# Mutating a nanobody against a Ferrimonas DUF2947 protein

The starting design is a 121-residue nanobody that rests against a DUF2947 domain-containing protein from Ferrimonas, mainly through its CDR2 loop. All structures and binding changes described here are computational predictions, not experimental observations.

Target: MNYTDLDAYPFAWVFRRADLAISDEDKAQIRPLARHFAKQVWQREVSDDGAELDRLGNKDWPRRGDVWQDTVRWDDAFDSDEAELPEALSSHLVWNSETIVYICYDPEHILETRYGVFKRCWKAFLFAAEETLVVGRKRKETLWFTDETSVRRGIRP

Starting nanobody: QVQLVETGGGLVQPGGSLRLSCTASGFPFSDHIMNWVRQAPGKGLEWLSSIKQGGTNKLYADSVKGRFTISRDNAKNTLYLQMNSLQPDDTAVYFCAKSTSQGDPGGFAYWGQGTQVTVSS

Backbone model:
Amino acid sequence: MNYTDLDAYPFAWVFRRADLAISDEDKAQIRPLARHFAKQVWQREVSDDGAELDRLGNKDWPRRGDVWQDTVRWDDAFDSDEAELPEALSSHLVWNSETIVYICYDPEHILETRYGVFKRCWKAFLFAAEETLVVGRKRKETLWFTDETSVRRGIRP
Amino acid sequence: QVQLVETGGGLVQPGGSLRLSCTASGFPFSDHIMNWVRQAPGKGLEWLSSIKQGGTNKLYADSVKGRFTISRDNAKNTLYLQMNSLQPDDTAVYFCAKSTSQGDPGGFAYWGQGTQVTVSS
Repeated sequence: MNYTDLDAYPFAWVFRRADLAISDEDKAQIRPLARHFAKQVWQREVSDDGAELDRLGNKDWPRRGDVWQDTVRWDDAFDSDEAELPEALSSHLVWNSETIVYICYDPEHILETRYGVFKRCWKAFLFAAEETLVVGRKRKETLWFTDETSVRRGIRP
Repeated sequence: QVQLVETGGGLVQPGGSLRLSCTASGFPFSDHIMNWVRQAPGKGLEWLSSIKQGGTNKLYADSVKGRFTISRDNAKNTLYLQMNSLQPDDTAVYFCAKSTSQGDPGGFAYWGQGTQVTVSS
């Protein structure tokens, strides 16, 4: 099996909160990768050596300076009443709602969803992690949420 | 061993304010998401708010959004809940709770003994 049940995911409680207004339809589109498949996707999308985000080597594309165009803040948007991904970030990605998105936390923890779901529910995906790398399958646009306030906008090779 | 000690509860009139504190020990406080929950008489636990490790990202239940503010001071291992515009329906025992790094279908792994908040004329 390449996927596991969202209810078994370590931080699934964030998605179960009815008061966060995440629809059952959107939750059905959030698929945690099974450990072995997460490692494969991480090696393909992030680091051939399986390095964690805080220990990436010089050969790993997120360490290349030419990938990252700038850094913007995201904490005010997270704390606001606006539910959707802020325009500064959505305008960078330029993805359609069906684009496959990997929300990458570490080599064993990756969530797969559709961009429409990520855009509507982004706060839930970001809450339980210190760093998060967001990539689109077959897309070069990327976001790296490096801490609670800063996100890098980039174009991966 | 994990210890969480809530203080700051009391009796307050409707419309009043209280500030709750939760002092943590026995674990690296700054590495964990912290939470406030409450239990009204004869009812189950109600999640109120959560705050990330660095104190920036916060979540609130709709029932308290705009009235309650969660914060933390990692240097003092202390979690706070500022409660404004209190109403009789806010009467409950208030607990701080430590999330686990793994999912918990029933809720939170550890919480304190709680502090009573009573909103009454």

Numbering runs sequentially along each chain and follows no antibody scheme.

The target's Phe127 is the hub, touched by the binder's Ile33, Ser50, Lys52, Asn57 and Leu59. On one side, binder Gly54 and Thr56 hydrogen-bond to target Glu148. In the framework, Trp47 lies against target Arg17 and Asp19, and Lys65 forms a salt bridge with target Asp81.

Each round mutates the template, meaning the best design so far.

## Round 1: Q53Y+K58A

What happens when one CDR2 side chain grows and another shrinks? Predicted affinity falls with Q53Y+K58A, and the template stays.

Gln53 only grazes target Glu148, while Lys58 brushes target Phe78, Asp79 and Phe127. The variant has no reliable pose, and these faint contacts neither explain the loss nor single out a mutation.

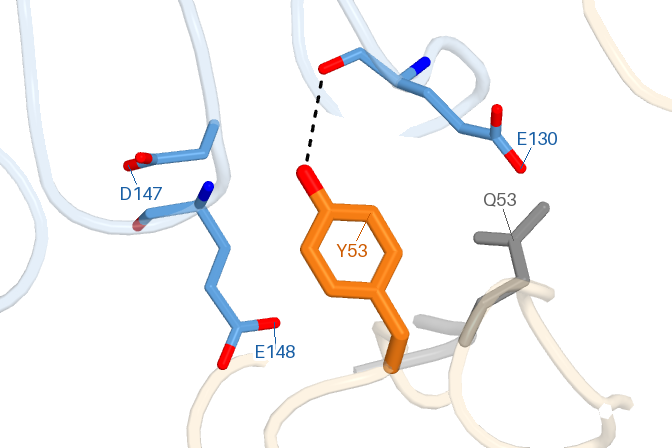
Q53Y near target Glu130, Asp147 and Glu148, with the old side chain gray, the new one orange and target residues blue. In every panel, a dashed line is a polar contact in that particular model; a bond that most other predictions lack is treated as absent in the text.

## Round 2: G54A+S101K

How does a methyl group in CDR2 combine with a lysine in CDR3? G54A+S101K lowers predicted affinity and is dropped.

Gly54 bonds through its backbone to target Glu148, and Ser101 just reaches target Phe11. Alanine may resist a backbone shape that glycine allows, but the variant's placement is uncertain and the lysine could equally be responsible.

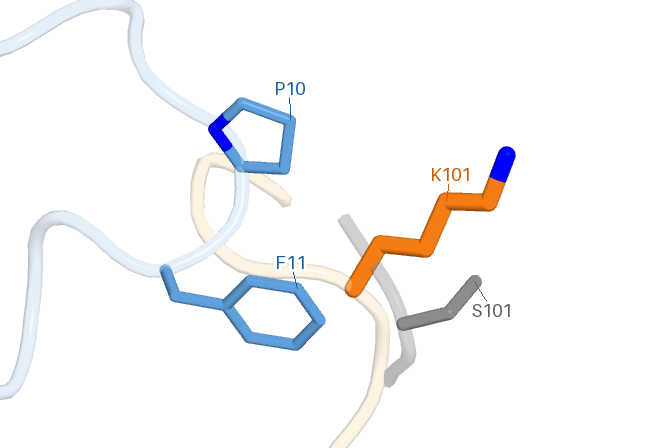
S101K, laid onto the template's pose, beside target Pro10 and Phe11.

## Round 3: S50D+F108V

What comes of adding an acid and trimming a ring? With S50D+F108V, predicted affinity falls, so neither is kept.

Ser50 sits against target Phe127, whereas Phe108 hardly meets target Arg17. No dependable pose emerges. Burying a charge beside an aromatic ring is plausibly costly, though the valine's effect cannot be separated out.

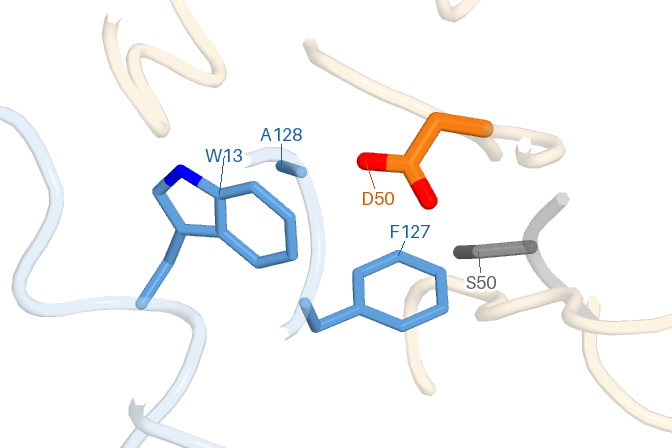
S50D with target Trp13, Phe127 and Ala128.

## Round 4: K52Y

How does tyrosine compare with lysine at position 52? Predicted affinity falls, and K52Y is set aside.

Lys52 hydrogen-bonds to the backbone of target Leu126, Phe127 and Ala129, and leans on Phe127 and Glu148. Its flexible, charged tip can serve several carbonyls at once. A rigid tyrosine probably cannot, although the variant's own contacts are uncertain.

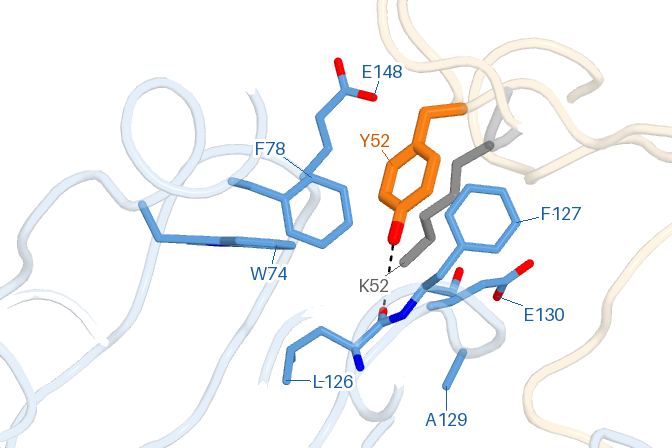
K52Y among target Leu126, Phe127, Ala129 and Glu148.

## Round 5: N57H

What does histidine do at position 57? N57H brings a fall in predicted affinity, leaving the template unchanged.

Asn57 nestles among target Trp74, Phe78 and Phe127. The variant cannot be placed with confidence. Histidine's stiff, polar ring may fit this aromatic patch poorly.

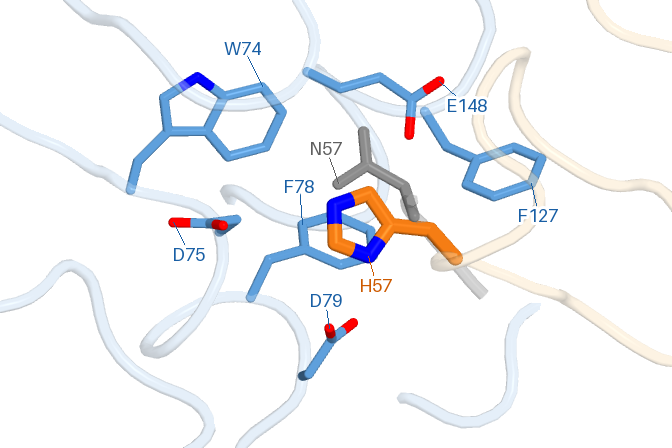
N57H facing target Trp74, Phe78 and Phe127.

## Round 6: L59W

What if Leu59 becomes tryptophan? Predicted affinity falls with L59W, so leucine stays.

Leu59 fits between target Leu20, Phe78 and Phe127. Tryptophan is also hydrophobic, but its double ring may be too large for the space. There is no trustworthy pose to confirm this.

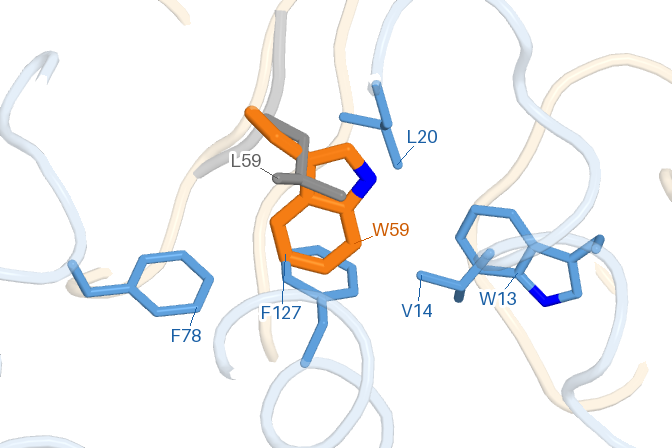
L59W, laid onto the template's pose, near target Leu20, Phe78 and Phe127.

## Round 7: L59I

And if Leu59 becomes isoleucine? Predicted affinity rises, and L59I enters the template.

Ile59 retains target Leu20 and Phe127, gives up Phe78 in this pose, and reaches Arg17 and Asp19. The backbone of binder Tyr60 gains a hydrogen bond to target Asp19, while binder Trp47 loses its contact there and Lys65 loses its bridge to target Asp81. Moving the branch without adding bulk seems to seat this stretch more favorably.

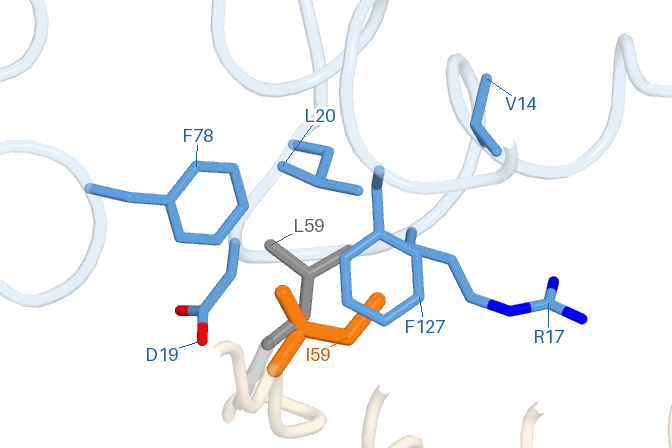
L59I with target Arg17, Asp19, Leu20, Phe78 and Phe127.

## Round 8: N57L

What does leucine do at position 57? N57L raises predicted affinity and is carried forward with L59I.

Like asparagine, Leu57 touches target Trp74, Phe78 and Phe127. It adds contacts with target Asp75 and Glu148, including a backbone hydrogen bond to the latter, although binder Lys52 loses its bond to target Leu126. A pliable, nonpolar side chain likely suits these rings better than either asparagine or histidine.

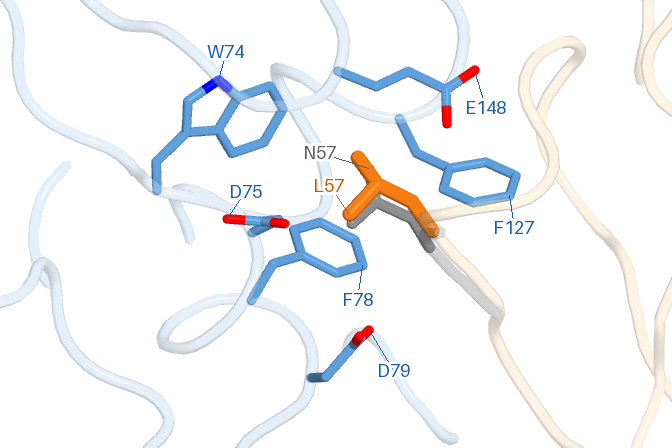
N57L among target Trp74, Asp75, Phe78, Phe127 and Glu148.

## Round 9: S50N+G103R

How do two small residues respond to enlargement? Predicted affinity falls steeply with S50N+G103R, and both are discarded.

In the template, Ser50 meets target Phe127 and Gly103 skims target Pro10 and Phe11. The variant has no clear placement. Crowding at position 50 would fit round 3 too, but neither round changes that residue alone.

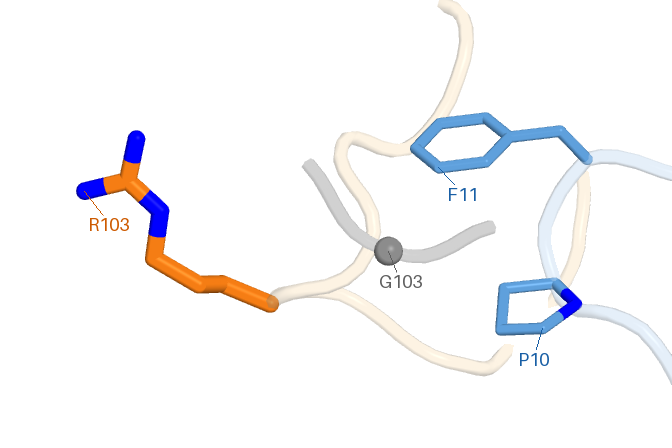
G103R, laid onto the template's pose, by target Pro10 and Phe11.

## Round 10: T56I+S99Q

What follows from replacing two hydroxyl-bearing residues? T56I+S99Q produces a large rise in predicted affinity, and both join the template.

Ile56 keeps threonine's contacts with target Asp75 and Glu148, including the backbone bond to Glu148, and adds Thr149. Ser99 has no steady partner, whereas the longer Gln99 reaches target Trp13. Binder Leu57 meanwhile loses touch with target Phe127. Broader packing may explain the gain, but neither mutation can be credited alone.

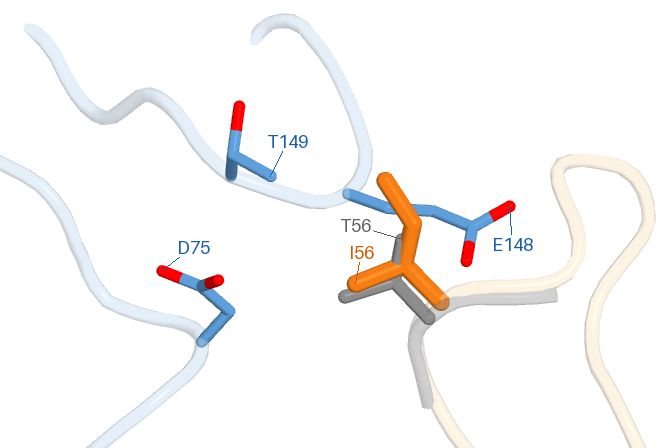
T56I beside target Asp75, Glu148 and Thr149.

## Round 11: L57P+F108I

How does proline in CDR2 pair with isoleucine in CDR3? Predicted affinity falls sharply for L57P+F108I, and the template holds.

Leu57 covers target Trp74, Asp75 and Phe78 and bonds through its backbone to Glu148, while Phe108 only brushes target Arg17. Proline restricts the backbone and lacks an amide hydrogen, so it may disrupt this arrangement. The new pose is uncertain, and F108I may contribute.

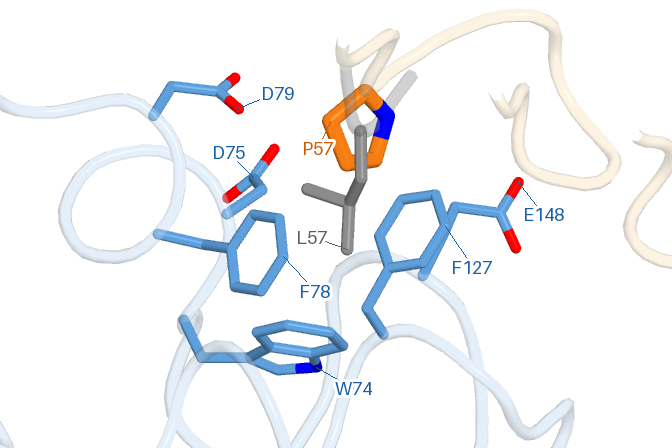
L57P near target Trp74, Asp75, Phe78 and Glu148.

## Round 12: G54A+L57P

What if that proline comes with alanine at position 54? G54A+L57P also causes a large fall in predicted affinity and is rejected.

Both replaced residues make backbone hydrogen bonds to target Glu148, and no convincing pose is found for the variant. Constraining the loop may spoil those bonds, though neither mutation is tested alone.

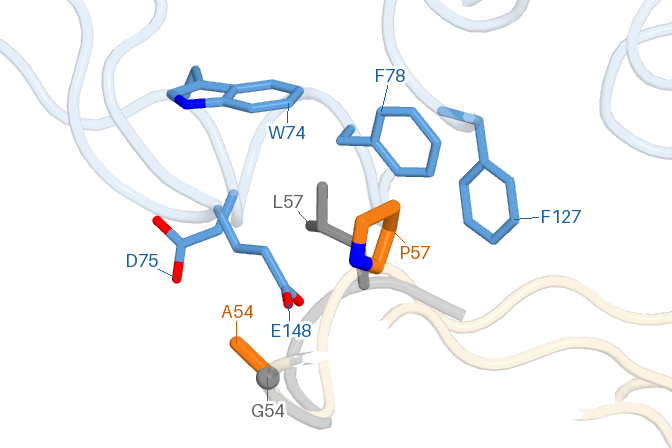
G54A+L57P, laid onto the template's pose, with target Trp74, Phe78 and Glu148.

## Round 13: I56R

What does a positive charge do at position 56? Predicted affinity is about level with I56R, so isoleucine stays.

Arg56 keeps the backbone bond to target Glu148 and forms salt bridges with Asp75, Asp76 and Asp79. However, it loses target Thr149 and approaches target Arg73. Repulsion and the cost of shedding water may cancel the new attractions.

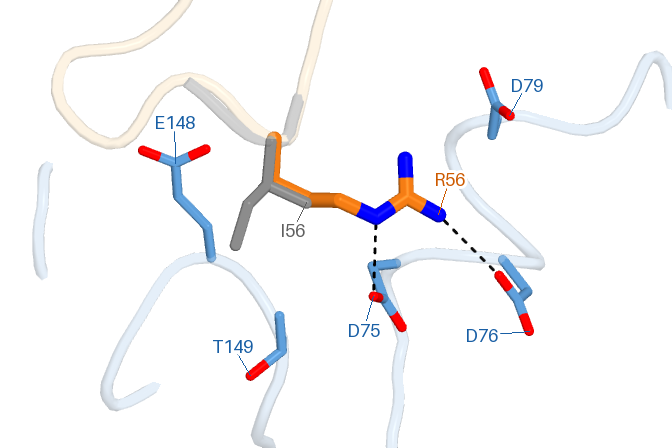
I56R with target Asp75, Asp76, Asp79, Glu148 and Thr149.

## Round 14: I56R+G107Y

And with a CDR3 tyrosine added? I56R+G107Y leaves predicted affinity essentially unchanged, and neither is adopted.

Here Arg56 retains target Glu148 and Thr149 but bridges only to Asp75, with target Arg73 still close. Position 107 finds no steady partner as glycine or tyrosine. Binder Asp62 no longer sits near the like-charged target Asp19, to no evident net benefit.

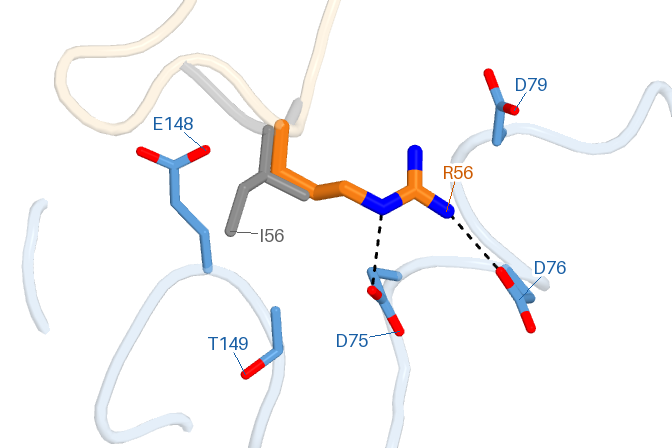
I56R in the double mutant, near target Asp75, Glu148 and Thr149.

## Round 15: L57N

What happens when position 57 returns to asparagine? Predicted affinity falls a long way with L57N, so leucine remains.

Leu57's contacts with target Trp74, Asp75, Phe78 and Glu148 give way to an unresolved pose. This single reversal agrees with round 8 and supports the inference that the patch prefers a nonpolar partner.

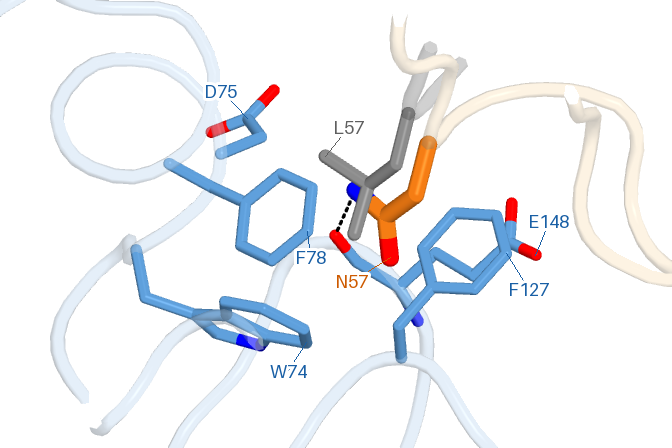
L57N against target Trp74, Asp75, Phe78 and Glu148.

## Round 16: T100F

How does an aromatic ring fare at CDR3 position 100? T100F lowers predicted affinity greatly and is not kept.

Thr100 grazes target Trp13, and Phe100 merely grazes target Pro10. The pose shifts, separating binder Ile33 from target Trp13 and binder Ile59 from target Asp19 and Leu20. The ring appears to disturb existing packing while offering little in return.

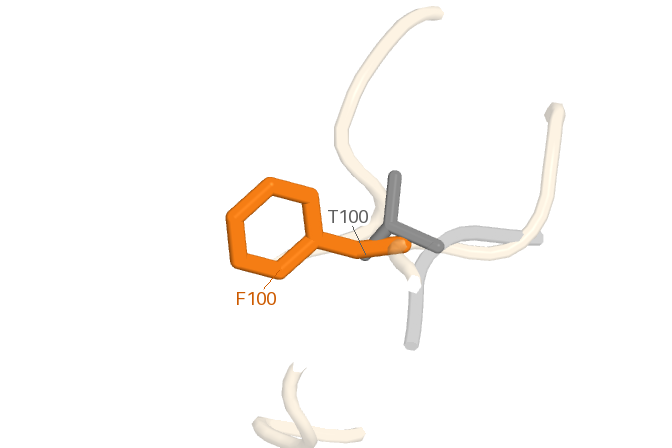
T100F, with no target residue close enough to be drawn.

## T56I+N57L+L59I+S99Q

The best design is the template from round 10, with a confidently modelled interface and predicted affinity far above the start.

Final nanobody: QVQLVETGGGLVQPGGSLRLSCTASGFPFSDHIMNWVRQAPGKGLEWLSSIKQGGILKIYADSVKGRFTISRDNAKNTLYLQMNSLQPDDTAVYFCAKQTSQGDPGGFAYWGQGTQVTVSS

In its final model, Ile59 also touches target Phe78, Ser101 rests on target Phe11, and Lys65 bridges to target Asp19 and Asp81.

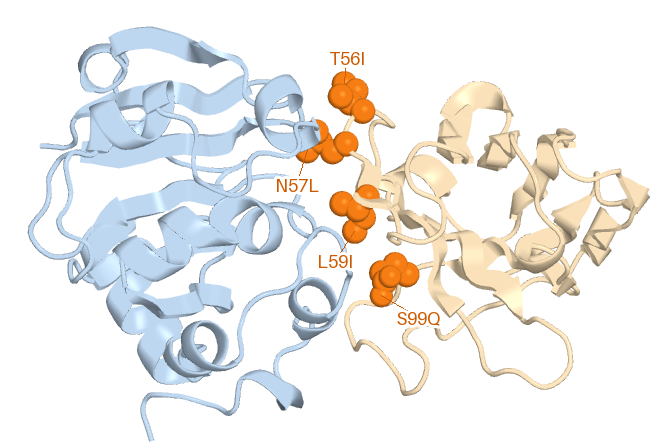
The final complex, with the target pale blue, the binder pale orange and the mutated side chains as orange spheres.

## What this target wants

The predictions favor a CDR2 that presents medium-sized aliphatic side chains to the target's Trp74, Phe78, Phe127 and Leu20. Leucine at binder position 57 and isoleucine at 59 have the clearest support. Ile56 and Gln99 are favored as a pair, extending the interface to target Thr149 and Trp13.

They also favor keeping Lys52 for the target backbone and preserving the backbone bonds from binder positions 54, 56 and 57 to target Glu148. Small residues at 50 and 54 look prudent, and proline at 57 risky, though that evidence comes from paired mutations. Binder Ile33 and Trp47 supply packing, but alternatives are untested.

The predictions argue against large rings at 52, 59 and 100, and against asparagine or histidine at 57. Arginine at 56 is tolerated, but its extra salt bridges bring no predicted gain in affinity.